Student: The target is acyl-CoA thioesterase-1 from Methylobacteriaceae: MNRVGTILRACLSALALTGATVPAARAAALTVVAVGASNTSGWGVGEAAAYPARLEALLRERGLDLRVINAGRPFDTTSGMLGRLDAVVPEGTRLVVLQPGANDLRFFGTRERRTANIAAMVARLTERGIASIVYDPVFPRESYQWDGIHITREGHARIAEELVPQVVAALKPSTEAAKQRKAPPR

The starting minibinder is: MSEAELRRFYEEALEFMVRLMRKALKRGKLSMEEARAALEQFARHAGKYVPMDSGRIDEILEELRRSQ

The two are predicted to dock like this:
């Protein structure tokens, strides 16, 4: 069956490996990256039960062909998130969900530096042409595990549900951008 | 972060987690089995920086048990 080249017609010049069969690329999946700390990583509940994996499943149920990469690092701070941001957000990423968490307030930071670091991450993503959502709610007490810090399995499900409409909105082209693309040249 | 900075960070994170475990155990909101599972999870994420073999985990759990 000689169909591999047909699926990749438009884009294979950069992949010209002599004699190799190139697997058919999936239709371009939108890439979303969740950047955060212990809660994003799924601490205490596992990665499959954490909100990034749940968000991916919910969005796919709505017909969106996307993946959500979990870039949570347990116990991270906004300084750590900023320092690794470019490394964990690949080129071509469409959207980043930033969950800054509260470790700056417990360990190695101040409210002022936390605010500045969040703004710096948003600015960096904007410079790269990547949309972002800052997800930083106050959770009710029952959302927390025994430590009063980490979110329960049920809390992760609620986070994912809350994020769905925000992600859907962020993935749509803006009305202003669509108008500019269709406007006649000046 | 440097490797030395990551070691300090995770050591402080471990100390903080142990303080929270002690409080939760006294309040009956955490079992010793759950405390072990949390330490094992920490070891999986931070073991490169904070060596957390079963002997160290056992020491921490015994100290937590005695502090009840």
């Amino acid at each position: 069956m000689n169909r591999v080249g047909t699926i990749l017609r438009a884009c294979l010049s950069a992949l010209a490996l002599t004699g190799a069969t190139v697997p058919a690329a999936r239709a371009a999946a939108l890439t979303v990256v969740a950047v955060g700390a212990s809660n994003t990583s799924g601490w205490g509940v596992g990665e499959a039960a954490a909100y990034p994996a749940r968000l991916e499943a919910l969005l796919r149920e709505r017909g969106l062909d996307l993946r959500v990469i979990n870039a949570g690092r347990p116990f991270d701070t906004t300084s750590g998130m900023l320092g690794r941001l470019d490394a964990v957000v690949p080129e071509g990423t469409r959207l980043v969900v930033l969950q800054p968490g509260a470790n700056d307030l417990r360990f190695f930071g101040t409210r002022e530096r936390r605010t500045a670091n969040i703004a710096a991450m948003v600015a960096r993503l904007t410079e790269r042409g990547i949309a972002s959502i800052v997800y930083d709610p106050v959770f009710p007490r029952e959302s927390y595990q025994w430590d009063g810090i980490h979110i329960t399995r049920e809390g992760h499900a609620r986070i994912a549900e809350e994020l769905v409409p925000q992600v859907v909105a962020a993935l749509k082209p803006s009305t202003e951008a669509a108008k500019q693309r269709k406007a006649p040249p000046r | 972060m440097s490797e030395a900075e990551l070691r300090r960070f995770y050591e402080e994170a471990l100390e903080f987690m142990v303080r929270l475990m002690r409080k939760a155990l006294k309040r009956g909101k955490l079992s010793m089995e759950e405390a072990r599972a949390a330490l094992e999870q920490f070891a999986r994420h931070a073991g490169k920086y904070v060596p957390m073999d079963s002997g160290r985990i056992d020491e921490i759990l015994e100290e937590l048990r005695r502090s009840q």

All structures and binding effects here are predicted from computer models, not measured. Is the M17Y mutant a stronger binder than the starting sequence?

Tutor: Yes, it is predicted to be far stronger. Met17, in the binder's first helix, only grazes target Trp43 and Phe75. Tyrosine lies against both, reaches target Trp146 and Asp147, and hydrogen-bonds to Trp43. Its ring probably fills space among these aromatic residues. This mutant becomes the parent sequence.

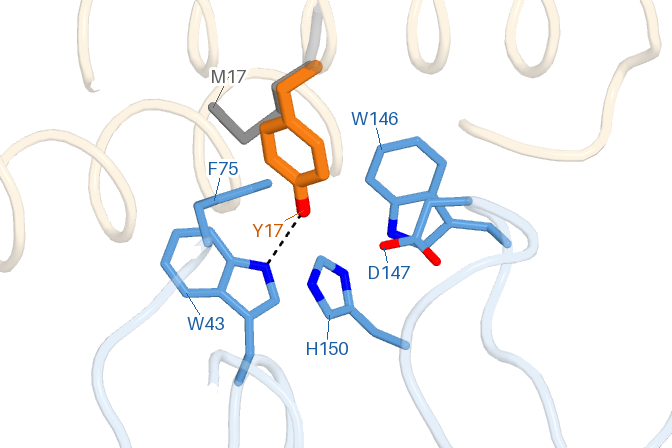
M17Y, with the old side chain gray, the new one orange, and target Trp43, Phe75, Trp146 and Asp147 in blue. In every panel, a dashed line is a polar contact in that particular model; the text goes by what most predictions agree on, which may be fewer bonds.

Student: After A13N, how well does the binder bind?

Tutor: Less well than before, the model suggests. Ala13, in helix 1, nestles against target Phe75 and Phe107, whereas asparagine only brushes target Arg106. A polar amide seems ill suited to this greasy patch.

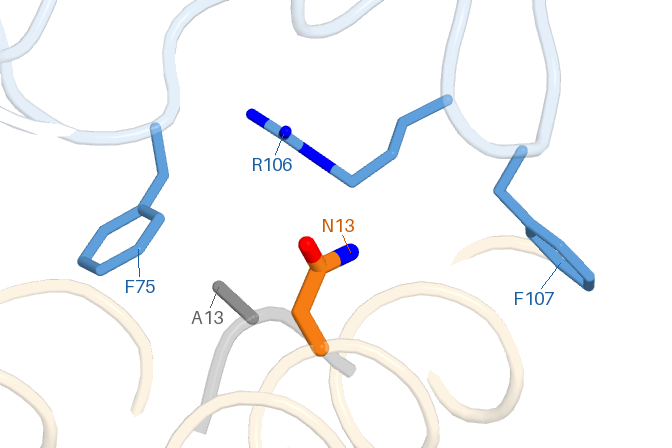
A13N beside target Phe75, Arg106 and Phe107.

Student: What's the likely effect of F9Y/F16E?

Tutor: A predicted loss in binding. In helix 1, Tyr9 hydrogen-bonds to the backbone of target Phe75 but loses Asp76 and Phe107. Binder Phe16 touches target Arg106, Phe107 and Ile149, while glutamate keeps only Phe107. This pair alone cannot show which mutation is responsible.

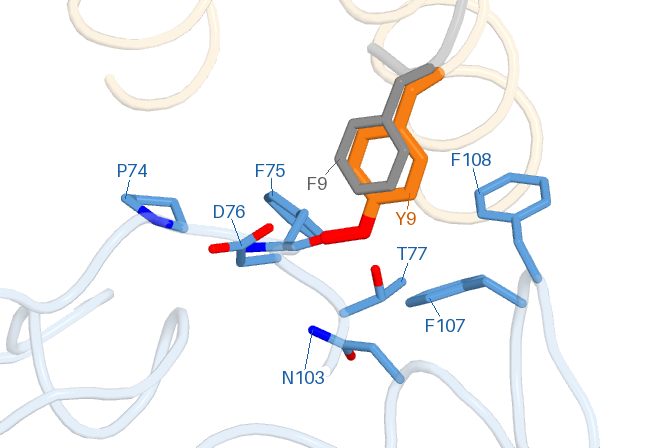
F9Y beside target Phe75, Thr77 and Phe108.

Student: Does F9Y/A24M bind more tightly than the parent sequence?

Tutor: No, predicted binding is much weaker. Binder Tyr9 keeps the old contacts and adds hydrogen bonds to the target backbone at Phe75 and Asp76. Further along helix 1, Met24 meets target Trp146, as alanine does. Crowding is possible, but the contacts don't explain the loss.

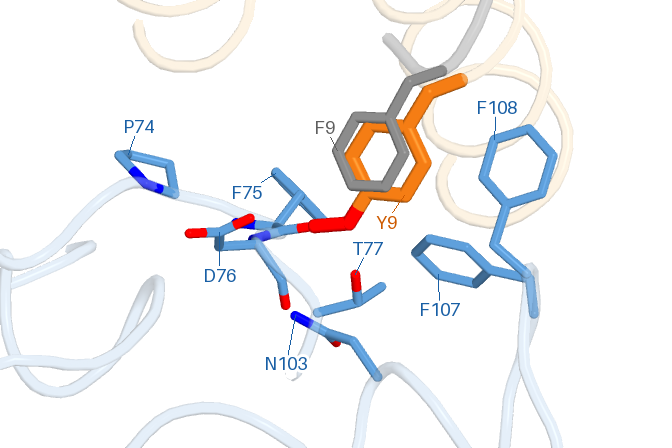
F9Y with target Phe75, Asp76 and Phe107.

Student: Would you expect A13N/Q41E to loosen the binder's hold?

Tutor: Yes, the modelled hold loosens. Binder Asn13 stays against target Phe75 and Phe107 this time, and Glu41, in helix 2, keeps target Trp43 while hydrogen-bonding to the Gly44 backbone. However, binder Tyr17 loses target Phe75, as with A13N alone, so asparagine may again be the problem.

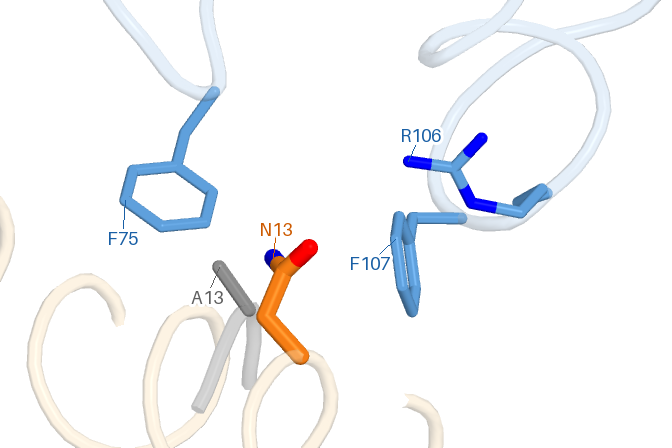
A13N with target Phe75, Arg106 and Phe107.

Student: Is F9Y/H45E a stronger binder than the parent sequence?

Tutor: No, it is predicted to be about equivalent, so the parent sequence stays. Binder Tyr9 adds hydrogen bonds to the target backbone at Phe75 and Thr77. Glu45, in helix 2, touches target Trp43 and Pro74, as histidine does. New hydrogen bonds may only repay the cost of displacing water.

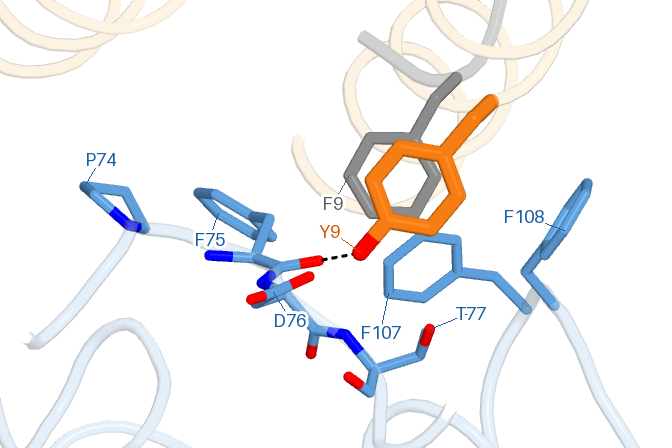
F9Y near target Phe75, Asp76 and Thr77.

Student: How well does it bind after E12K/M21S?

Tutor: Far less well, by prediction. Both sit in helix 1. Lysine gives up Glu12's contact with target Phe108, and serine hardly reaches target Trp146, where Met21 rests. Either loss of packing could matter, as could the charge reversal.

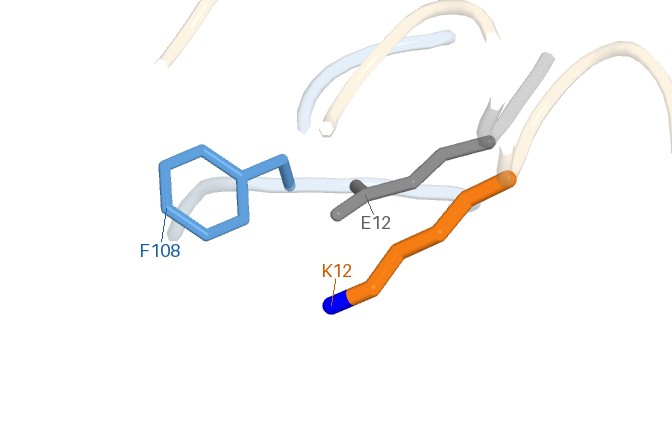
E12K beside target Phe108.

Student: What is L30V/A38S likely to do?

Tutor: A large loss in binding is predicted. Val30, in a binder loop, touches target Trp146 as leucine does. Ser38, in helix 2, skims target Trp43 and Trp146 as alanine does. These unchanged contacts leave the drop unexplained.

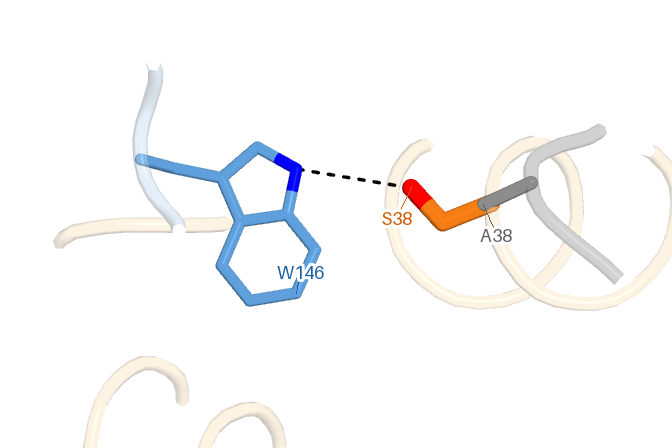
A38S beside target Trp146.

Student: Does Y17Q/I57P bind the target more tightly?

Tutor: No, computed binding is far weaker. Binder Gln17 retains only target Phe75, giving up Trp43, Trp146 and Asp147. Position 57 makes no lasting target contact either way, but proline could disrupt the binder's third helix, so both mutations may contribute.

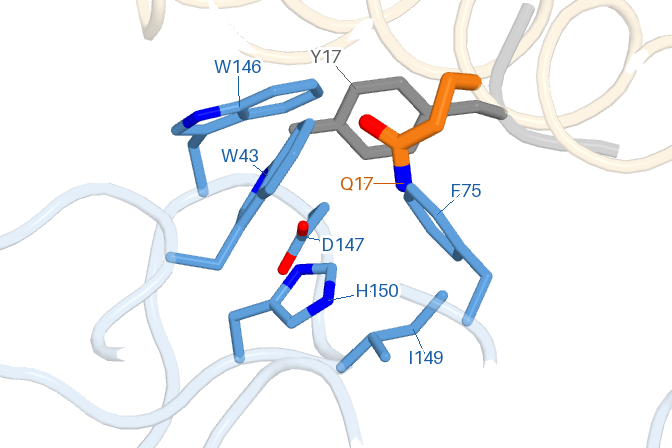
Y17Q among target Trp43, Phe75, Trp146 and Asp147.

Student: Would A24E/L30M loosen the hold?

Tutor: Yes, it is expected to loosen greatly. Binder Ala24 and Leu30 both lean on target Trp146, but the mutant cannot be placed reliably, so its contacts are unknown. A charge beside that largely nonpolar ring is one possible cause.

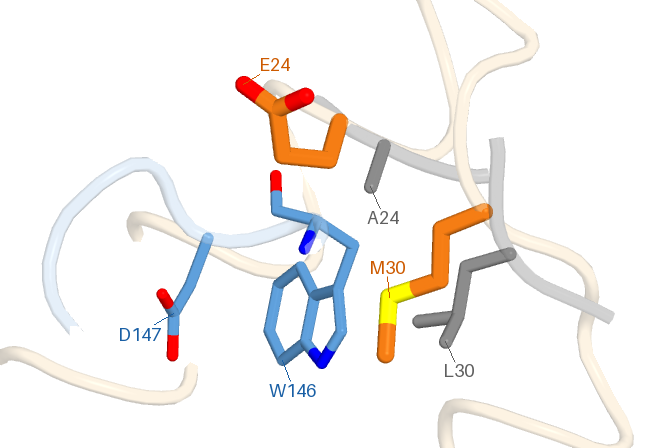
A24E/L30M near target Trp146 and Asp147.

Student: Does F16E alone make a stronger binder?

Tutor: No, a weaker one is predicted. Binder Glu16 keeps target Phe107 but loses Arg106 and Ile149, and binder Phe9 slips off target Phe107. Glutamate apparently cannot replace the ring's broad nonpolar surface, which may also account for F9Y/F16E.

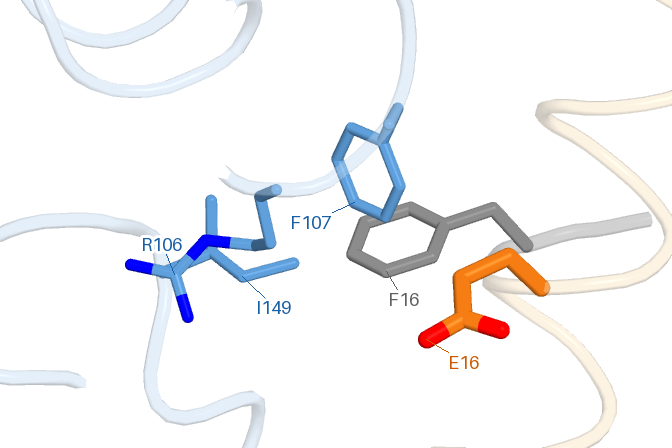
F16E beside target Arg106, Phe107 and Ile149.

Student: After F9A/A13Q, how well does it bind?

Tutor: Much less well, in the model. Binder Phe9 spans target Phe75, Asp76, Thr77, Phe107 and Phe108, whereas alanine reaches only Phe108. Binder Gln13 keeps its position's contacts, but Tyr17 loses target Phe75. Both the missing ring and the added amide may hurt.

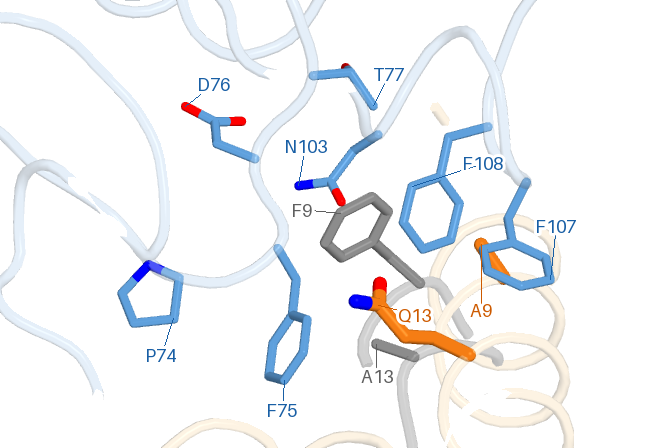
F9A/A13Q near target Phe75, Phe107 and Phe108.

Student: What's the likely effect of A13V/Q41Y?

Tutor: A predicted gain in binding, making this the parent sequence. Binder Val13 offers more nonpolar surface to target Phe75 and Phe107. Binder Tyr41 keeps target Trp43 and adds packing and a backbone hydrogen bond at Gly44. Nearby, binder Ala46 gains target Trp43, while binder His45 loses target Pro74. Either mutation could supply the benefit.

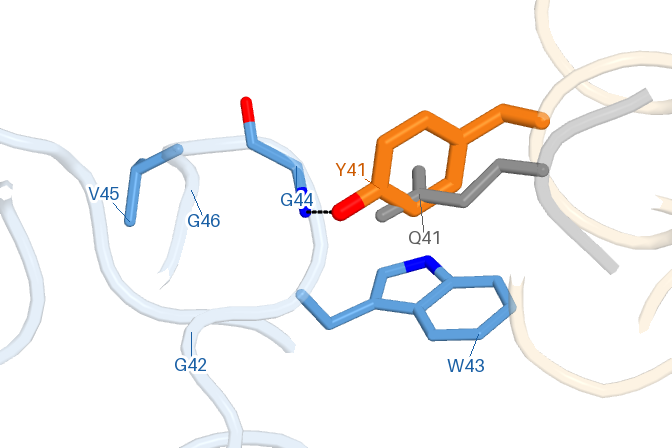
Q41Y beside target Trp43 and Gly44.

Student: Does Y17F/F42Y bind more tightly than this parent sequence?

Tutor: No, modelled binding is far weaker. Without the hydroxyl, binder Phe17 loses the hydrogen bond to target Trp43 and the packing against Trp43 and Phe75. Tyr42, in helix 2, still touches both, though its added hydroxyl may be unwelcome there. The two effects cannot be separated.

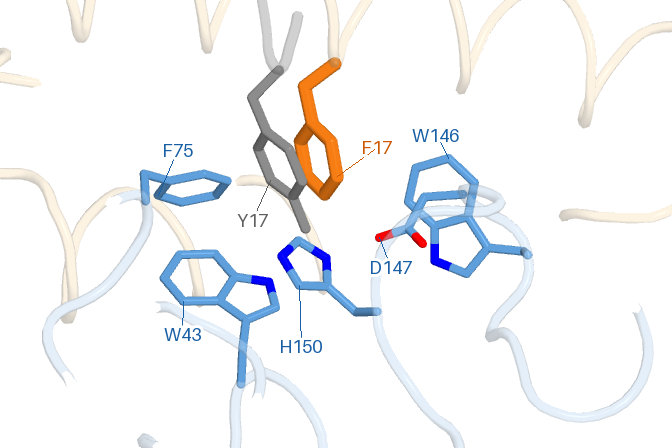
Y17F among target Trp43, Phe75, Trp146 and Asp147.

Student: Would you expect F9Y/Y41T to loosen the hold?

Tutor: No, it is predicted to tighten, and both mutations are kept. Binder Tyr9 hydrogen-bonds to the backbone of target Phe75 and keeps Phe108, but loses Thr77 and Phe107. Binder Thr41 touches only target Trp43, while binder His45 takes over bonding to the target's Gly44 backbone. Binder Tyr17 shifts its hydrogen bond from target Trp43 to Asp147, and binder Ala38 settles against target Trp146. Earlier mutants with F9Y bring no gain, so the benefit may depend on this combination.

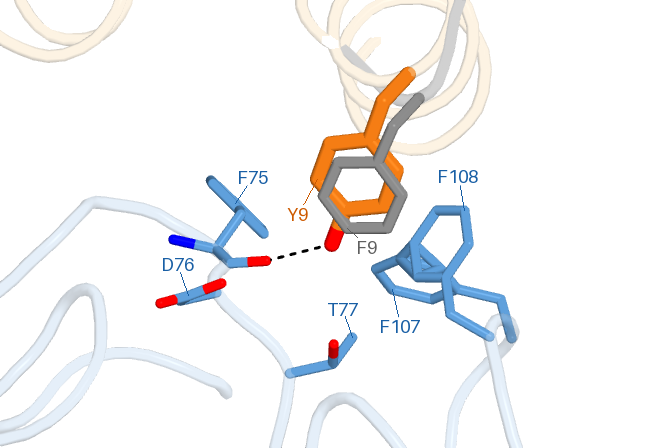
F9Y with target Phe75, Thr77, Phe107 and Phe108.

Student: Is V13N/F16E stronger than the updated parent sequence?

Tutor: No, it is predicted to be far weaker. Binder Glu16 trades packing against target Phe107 and Ile149 for a salt bridge with Arg106. Binder Asn13 keeps target Phe75 and swaps Phe108 for Phe107, while binder Tyr10 and Tyr17 lose target Pro74 and Phe75, respectively. The salt bridge apparently cannot make up for two lost hydrophobic side chains.

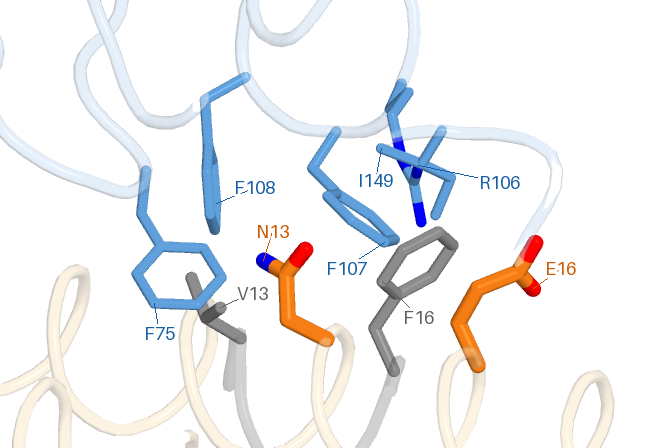
V13N/F16E near target Phe75, Arg106, Phe107 and Ile149.

Student: Which design is best overall?

Tutor: The one carrying F9Y/A13V/M17Y/Q41T relative to the start, with far better predicted binding: MSEAELRRYYEEVLEFYVRLMRKALKRGKLSMEEARAALETFARHAGKYVPMDSGRIDEILEELRRSQ

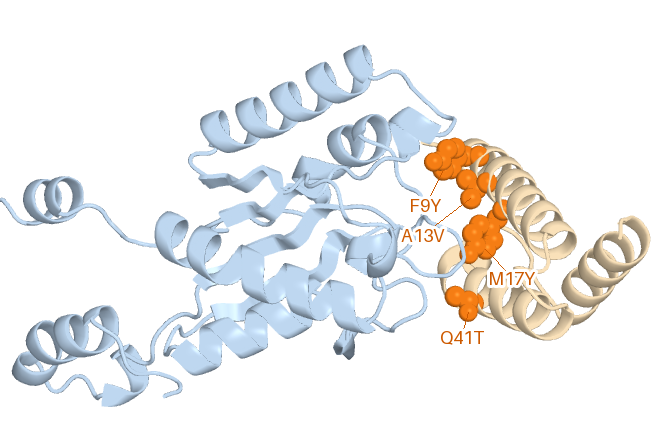
The final complex, with the target pale blue, the binder pale orange, and side chains that differ from the start as orange spheres.

Student: What does this target want from a binder?

Tutor: The predictions favor nonpolar and aromatic packing against its aromatic residues. The clearest case is binder Tyr17, whose ring spans target Trp43, Phe75 and Trp146 while its hydroxyl can hydrogen-bond. On the binder, they also favor a ring at 9, a small nonpolar residue at 13 and phenylalanine at 16, together covering target Phe75, Phe107, Phe108 and Ile149.

Paired mutations suggest keeping binder Met21, Ala24, Leu30 and Ala38 around target Trp146, while binder positions 41 and 45, beside target Trp43, appear more tolerant. The predictions disfavor amides at binder position 13, glutamate at 16 and replacing Tyr17, and they warn against giving up hydrophobic packing just to gain a salt bridge.